Student: The target is a HEPN domain-containing protein from Sulfolobaceae.

Target sequence: MKTDYLYQRAKEFLLASEFNYDKEFYDLSAIAVEEALYMVLNAKLLDLGVNIPWYLDFEGLFRILSKYSTIKVNDKEIIKMLNEIRIKLGYSIPLELDKEKIRKLIDFADNFMKQIE

Starting minibinder sequence: SLSKDELRAKARRLQARFRPVAQGFQDRMQAIADSGDNSLDAVIRFLELRPHKKYAIMGIAFAGKFKDNEEDLAAAEAALVRMEALAAELERQ

The two are predicted to dock like this:
């Protein structure tokens, strides 16, 4: 299926996030895990036949997912971190995420991707 | 080999070159979104462009992080050249 490619790319971004985290490149790690989650969310919604509105933030995407599946994401800290990454672009705008918050985000993404597949 | 000041100046120039690449991919993504085309092919094109924008943003972060390392900046420059070529190829289409 066309979405199989998207799941594989999301896994690659998750691996890239882990690699950068292990190298202590926390901003790069955060950027990669946000992409992994965005891509796998869209892949799952496409598989569910959902017409995905453009420009939805992660809160909106997770809410739609909960409407069409049994998967619910209510962790406000996770959603806030994802929105911070999405809004702040590039190296010149510092993220307010320390390594422990980024570790939490990576662990969330790994668990979420296992639920999705 | 380059002095520390020369390396930092190179890093800033690389960051400045990465930004329009990232913006170009963002502009292409925005055009798809603004078109109102929600077809499967349009969504897939959008999702394929997003990683290219992300790689350019990661290039900005990488060049800043490794601004004192000549080999790392050379690697960043090589990646930038490849991304500029991809952007130019997409523009011709």
């Amino acid at each position: 299926m066309k979405t199989d490619y998207l799941y594989q790319r999301a896994k690659e971004f998750l691996l890239a996030s882990e690699f950068n985290y292990d190298k202590e490149f926390y901003d790069l790690s955060a950027i990669a895990v946000e992409e992994a989650l965005y891509m796998v969310l869209n892949a799952k919604l496409l598989d569910l036949g959902v017409n995905i509105p453009w420009y939805l933030d992660f809160e909106g995407l997770f809410r739609i997912l909960s409407k069409y599946s049994t998967i619910k994401v209510n962790d406000k800290e996770i959603i806030k971190m994802l929105n911070e990454i999405r809004i702040k672009l590039g190296y010149s705008i510092p993220l307010e995420l320390d390594k422990e918050k980024i570790r939490k985000l990576i662990d969330f993404a790994d668990n979420f991707m296992k639920q999705i597949e | 080999s380059l002095s520390k000041d020369e390396l930092r100046a190179k890093a800033r120039r690389l960051q400045a070159r990465f930004r329009p690449v990232a913006q170009g991919f963002q502009d292409r993504m925005q055009a798809i979104a603004d078109s109102g085309d929600n077809s499967l092919d349009a969504v897939i094109r959008f999702l394929e462009l997003r990683p290219h924008k992300k790689y350019a943003i990661m290039g900005i972060a990488f060049a800043g992080k490794f601004k004192d390392n000549e080999e790392d900046l050379a690697a960043a420059e090589a990646a930038l050249v490849r991304m500029e070529a991809l952007a130019a190829e997409l523009e011709r289409q």

Tutor: All the structures and binding effects we discuss are predicted rather than measured.

Student: Is Q15M+R19W+F46S predicted to be deleterious to binding?

Tutor: Yes, severely, so the starting design remains the incumbent. Binder Phe46, in helix 2, rests against target Trp54, while binder Gln15 and Arg19, in helix 1, make no lasting contact. Losing the aromatic ring is a plausible cause, but the mutations come together, and the variant cannot be placed reliably on the target.

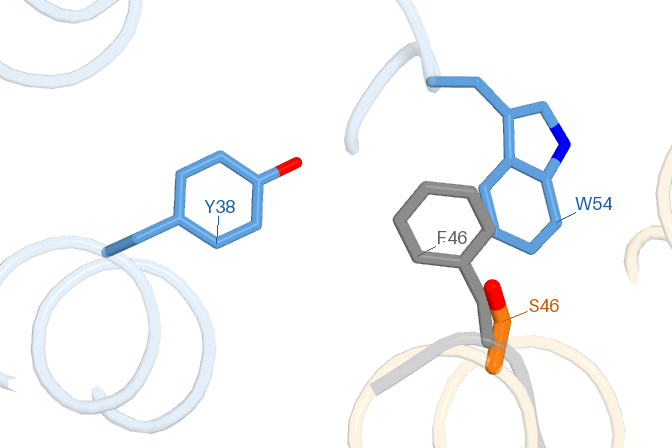
F46S near target Tyr38 and Trp54, with the old side chain gray, the new one orange and target residues blue. Dashes in these pictures mark polar contacts in a single prediction; a bond that most other predictions lack is treated as absent in the text.

Student: How does V43K stack up against the incumbent on predicted binding?

Tutor: Far ahead, and it becomes the incumbent. In helix 2, binder Val43 lies against target Leu46 and Trp54. Lysine keeps both contacts and adds a hydrogen bond to the backbone of target Ile52. Its hydrocarbon stem probably stands in for valine while its amino tip reaches a polar partner. Elsewhere, binder Gln26 and Phe46 engage target Tyr55, and binder Lys54 meets target Leu89.

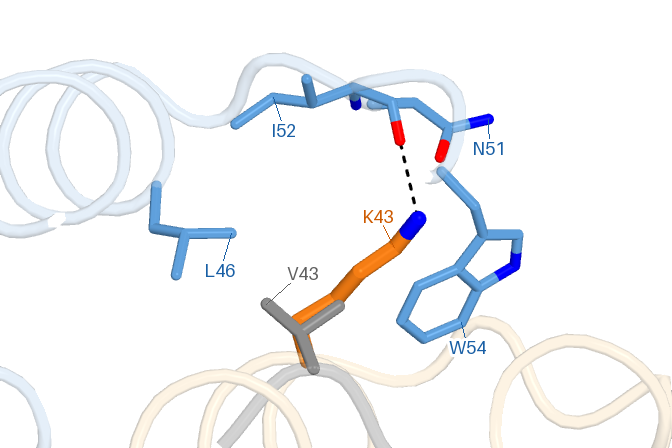
V43K with target Leu46, Asn51, Ile52 and Trp54.

Student: Is I44A harmful or helpful to the modelled complex?

Tutor: Harmful, so it is dropped. Binder Ile44, in helix 2, leans on target Lys2, whereas alanine only grazes target Met1 and Leu46. New contacts form around target Asn51, but binder Lys43 loses target Leu46 and binder Lys54 loses target Leu89. A methyl group seems too small to support the packing here.

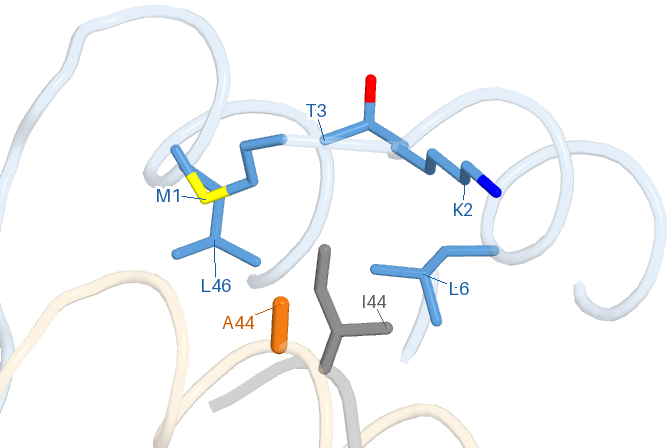
I44A with target Met1, Lys2, Thr3, Leu6 and Leu46.

Student: True or false: relative to the incumbent, Y55E+D72E is expected to favor binding.

Tutor: True, and both mutations carry forward. Binder Tyr55, in helix 2, sits against target Phe13; glutamate instead forms a salt bridge with target Arg9. Binder position 72, in helix 3, has no stable contact either way, so the new charge pair is the likelier cause, though it is not isolated. Meanwhile, target Tyr55 trades binder Gln26 and Phe46 for binder Ala33 and Asp34.

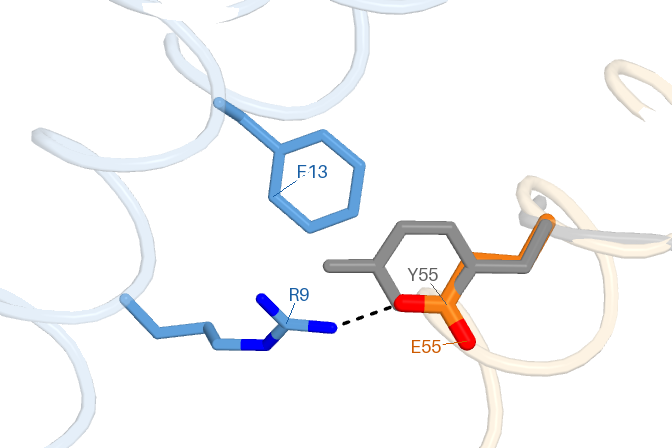
Binder Y55E with target Arg9 and Phe13.

Student: Is I44V deleterious to predicted binding?

Tutor: No, it is neutral, and the incumbent keeps Ile44. Valine only brushes target Lys2 and Leu46, where isoleucine packs against that lysine. Alanine also touches lightly yet fares worse, so the contacts alone don't explain the difference. Perhaps a branched side chain retains just enough nonpolar bulk.

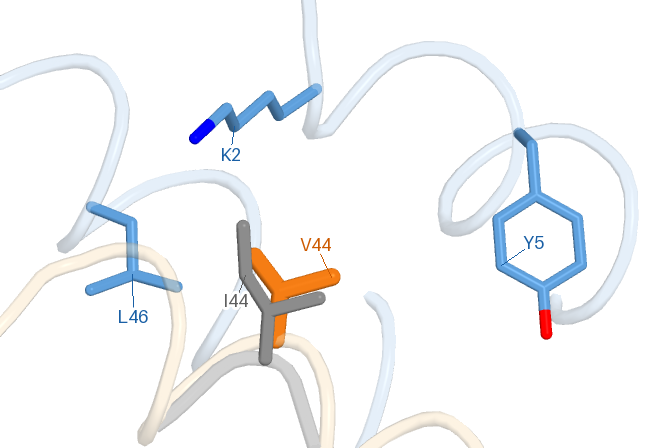
I44V with target Lys2, Tyr5 and Leu46.

Student: How does A33V compare with the incumbent on computed binding?

Tutor: Roughly level, so it is not kept. At this helix 1 position, alanine and valine both contact target Trp54 and Tyr55. The larger side chain finds no new partner, and that tyrosine loses its packing with binder Gln30 and its hydrogen bond with binder Asp34, which may cancel any gain.

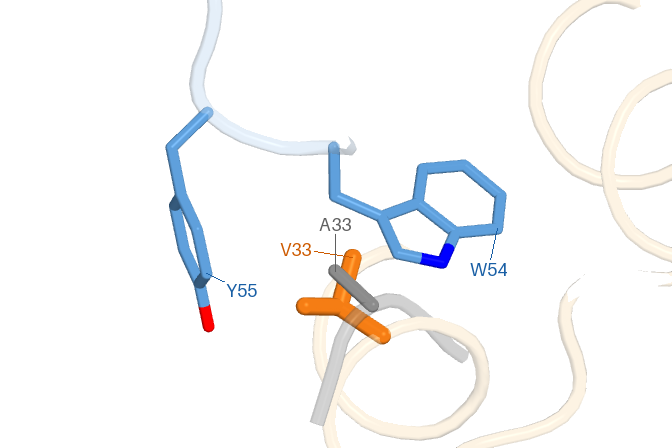
A33V with target Trp54 and Tyr55.

Student: Is R50W predicted to harm or help the complex?

Tutor: To harm it greatly, so Arg50 stays. From the binder's helix 2, this arginine forms salt bridges with target Glu34 and Glu35 and lies along target Tyr38. Tryptophan contacts target Tyr38, Tyr55 and Arg86 but cannot pair with the acids. Those bridges appear to be worth much more than added aromatic packing or relief from the like charge of target Arg86.

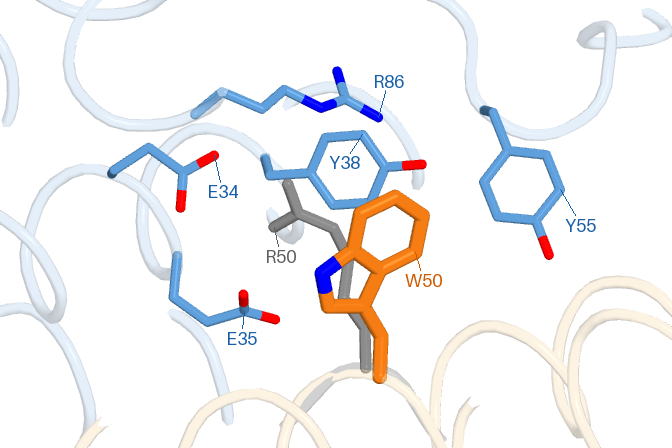
R50W with target Glu34, Glu35, Tyr38, Tyr55 and Arg86.

Student: True or false: M58E would improve predicted binding over the incumbent.

Tutor: False; it is expected to weaken binding and is set aside. Binder Met58, in helix 2, covers target Leu28 and Ile31. Glutamate still reaches both, but brings a negative charge onto a nonpolar patch and close to target Asp27. Repulsion and the cost of shedding water probably both count against it.

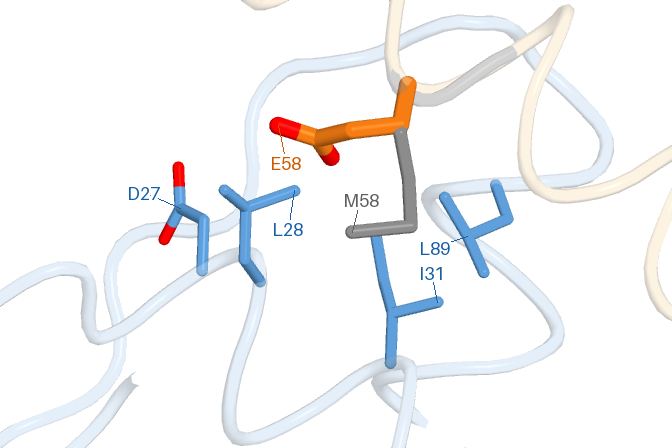
M58E with target Asp27, Leu28, Ile31 and Leu89, the old binder overlaid on the new pose.

Student: Is F46I+R50I+E55L deleterious to modelled binding?

Tutor: Yes, strongly, and none of these helix 2 mutations is retained. Binder Ile46 keeps target Trp54 but loses target Tyr38, which phenylalanine touches in the incumbent. Binder Ile50 contacts that tyrosine without bridging to target Glu34 and Glu35, and binder Leu55 gives up the bridge to target Arg9. Helix 1 loses contacts too. The blame cannot be divided, though the result fits the idea that this charged stretch needs charged partners.

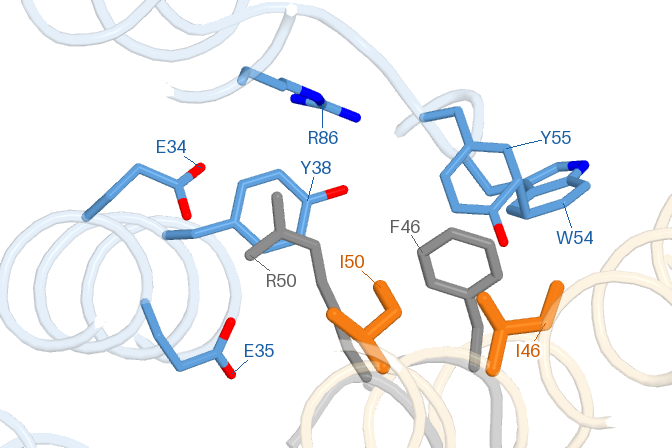
F46I+R50I with target Glu34, Glu35, Tyr38, Trp54, Tyr55 and Arg86.

Student: Where does F46W stand against the incumbent on predicted binding?

Tutor: Ahead, and it takes over. Binder Phe46 contacts target Tyr38 and Trp54; tryptophan holds both and extends to target Tyr55. The broader ring system probably fills this aromatic cluster more fully. Target Tyr55 also regains its hydrogen bond with binder Gln26 while parting from binder Ala33 and Asp34.

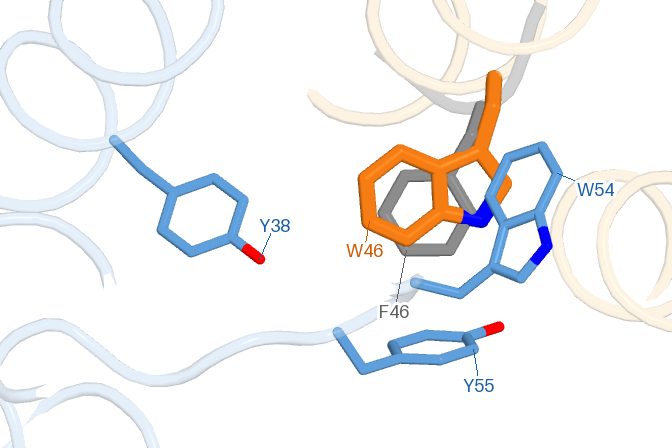
F46W with target Tyr38, Trp54 and Tyr55.

Student: Is A33G harmful or helpful to the computed complex?

Tutor: Harmful, so the incumbent stands. The methyl of binder Ala33 rests on target Trp54, while glycine scarcely reaches that ring or target Tyr55. Binder Gln26, Gln30 and Lys43 lose contacts as well. Since valine is tolerated, the position seems to need some side chain, for packing or because glycine makes a helix less stable.

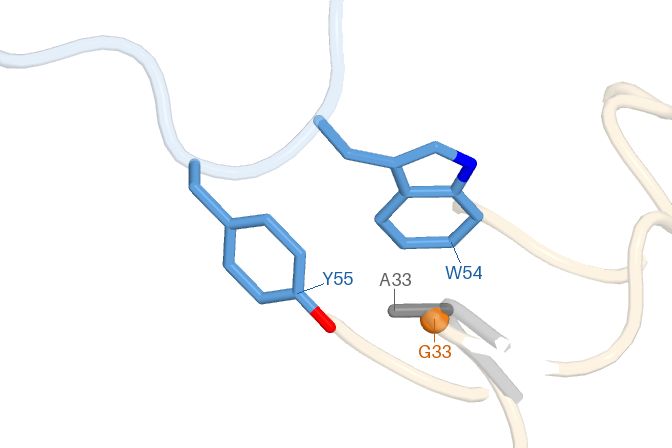
A33G with target Trp54 and Tyr55.

Student: True or false: L40P+K43R+V81T is predicted to favor binding relative to the incumbent.

Tutor: False; predicted binding suffers, and the design is dropped. Binder Leu40, early in helix 2, packs against target Leu46, which proline hardly meets. Binder Arg43 keeps lysine's contacts and adds packing with target Ile52. Binder position 81, in helix 3, has no persistent contact before or after. Elsewhere, binder Gln26 and Trp46 lose target Tyr55. This design alone cannot tell us which mutation is responsible.

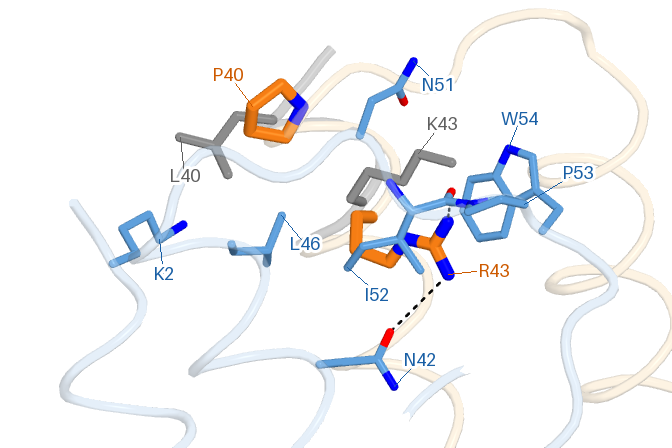
L40P+K43R with nearby target residues, including Leu46, Ile52 and Trp54.

Student: Is K43R alone expected to be deleterious to binding?

Tutor: Yes, so the binder keeps Lys43. Local contacts don't explain it: arginine still meets target Leu46 and Trp54, and both packs against target Ile52 and bonds to its backbone. The cost may lie farther away. Despite some new contacts, binder Gln26 and Trp46 again lose target Tyr55, and binder Glu55 loses its bridge to target Arg9. The bulkier tip may shift how the binder sits.

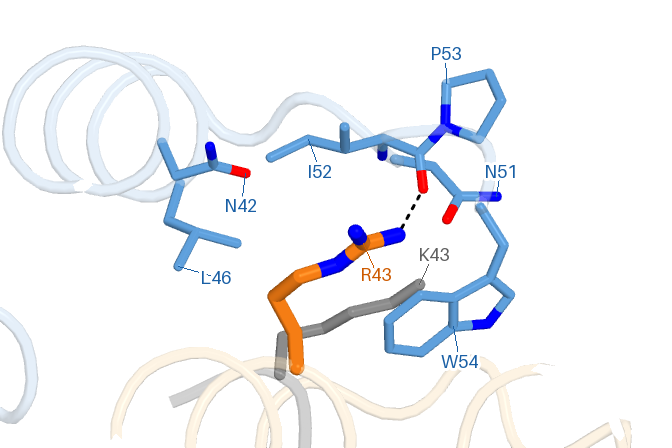
K43R with target Asn42, Leu46, Asn51, Ile52, Pro53 and Trp54.

Student: How does A33V+P51G+A61V stack up on predicted binding?

Tutor: Ahead of the incumbent, and all three carry forward. Binder Val33 touches target Tyr55 as well as Trp54. In helix 2, binder Pro51 lies against target Phe13 and Met39; glycine gives that up and makes a backbone hydrogen bond to target Glu35. Farther along, binder Val61 contacts target Leu28, as alanine does. Binder Ile44 also gains target Thr3 and Leu6, and binder Lys65 bridges to target Asp27.

P51G is a tempting explanation, since proline strains helices and lacks the backbone NH that glycine offers, and A33V alone is neutral in an earlier background. Still, the credit belongs to the combination.

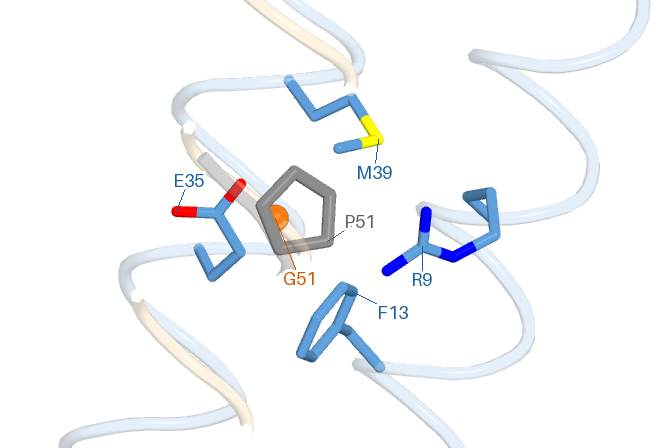
P51G with target Arg9, Phe13, Glu35 and Met39.

Student: Does L47S harm or help the modelled complex?

Tutor: Neither; it is roughly neutral and is not adopted. Binder Leu47, in helix 2, touches target Leu6, Tyr38 and Asn42, and serine keeps only the first. A new hydrogen bond from binder Lys43 to target Asn51 may compensate. A residue can look well packed without being essential.

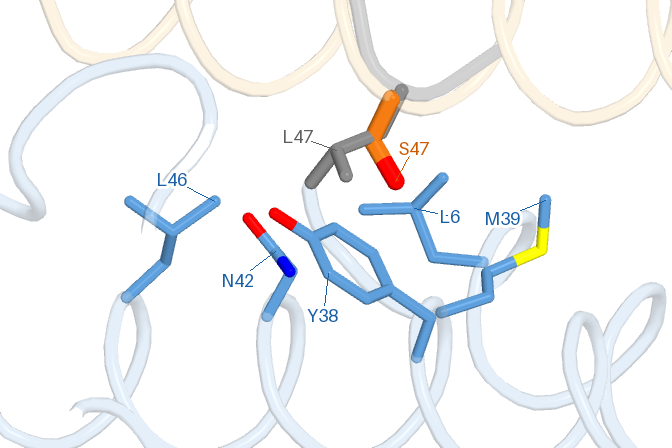
L47S with target Leu6, Tyr38, Met39, Asn42 and Leu46.

Student: True or false: relative to the incumbent, N38E would favor computed binding.

Tutor: False; the prediction is about the same, so the incumbent holds. Binder Asn38, in the loop between helices 1 and 2, hydrogen bonds to target Trp54. Glutamate merely skims that residue and target Asn51, which suggests the bond contributes little.

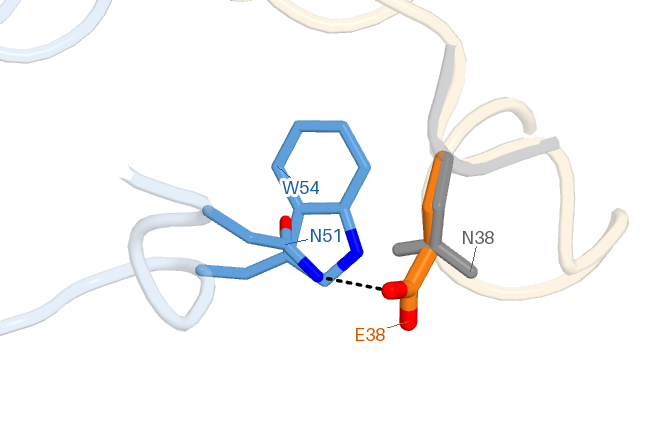
N38E with target Asn51 and Trp54.

Student: Is L40K+L47P+K65R predicted to be deleterious to binding?

Tutor: No, it is neutral, and the incumbent is unchanged. All three sit in helix 2. Binder Lys40 loses leucine's contacts with target Lys2 and Leu46. Binder Pro47 keeps target Leu6 and Asn42 but not Tyr38. Binder Arg65 retains target Phe25 and the bridge to Asp27, losing Leu28. New hydrogen bonds to target Asn51 and Arg9 may offset these losses, though the contacts don't readily explain why a helical proline is tolerated.

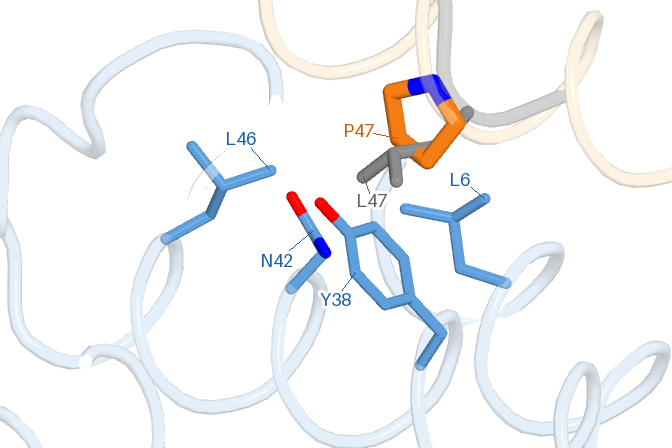
L47P with target Leu6, Tyr38, Asn42 and Leu46.

Student: Which design comes out best overall?

Tutor: The one carrying A33V+V43K+F46W+P51G+Y55E+A61V+D72E. Its predicted binding is far better than the starting design's, and its interface is modelled with confidence.

Its sequence is: SLSKDELRAKARRLQARFRPVAQGFQDRMQAIVDSGDNSLDAKIRWLELRGHKKEAIMGIVFAGKFKDNEEELAAAEAALVRMEALAAELERQ

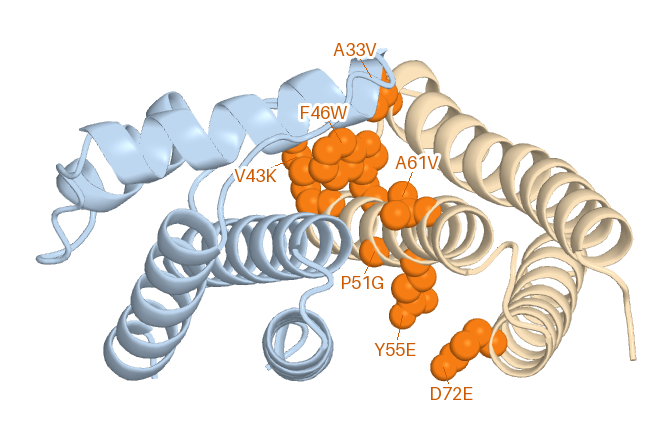
The whole final complex, with the target pale blue, the binder pale orange and side chains that differ from the start as orange spheres.

Student: What does this target want from a binder?

Tutor: The predictions favor a helix whose chemistry matches each patch it crosses. At the target's aromatic cluster of Tyr38, Trp54 and Tyr55, they favor a large ring at binder position 46, preferably tryptophan, with alanine or valine at 33. Lysine at binder 43 combines packing with a bond to the backbone of target Ile52, and binder 44 suits isoleucine or valine.

In the middle, they favor complementary charges: binder Arg50 facing target Glu34 and Glu35, which binder Lys54 also bridges, and probably binder Glu55 facing target Arg9. Beyond that, nonpolar Met58 of the binder suits target Leu28 and Ile31. Binder Gly51 and Val61 are supported only as part of a combination, while binder positions 38 and 47 appear tolerant.

In the binder, the predictions argue against glycine at 33, arginine or valine at 43, alanine at 44, hydrophobic replacements at 50 and a negative charge at 58.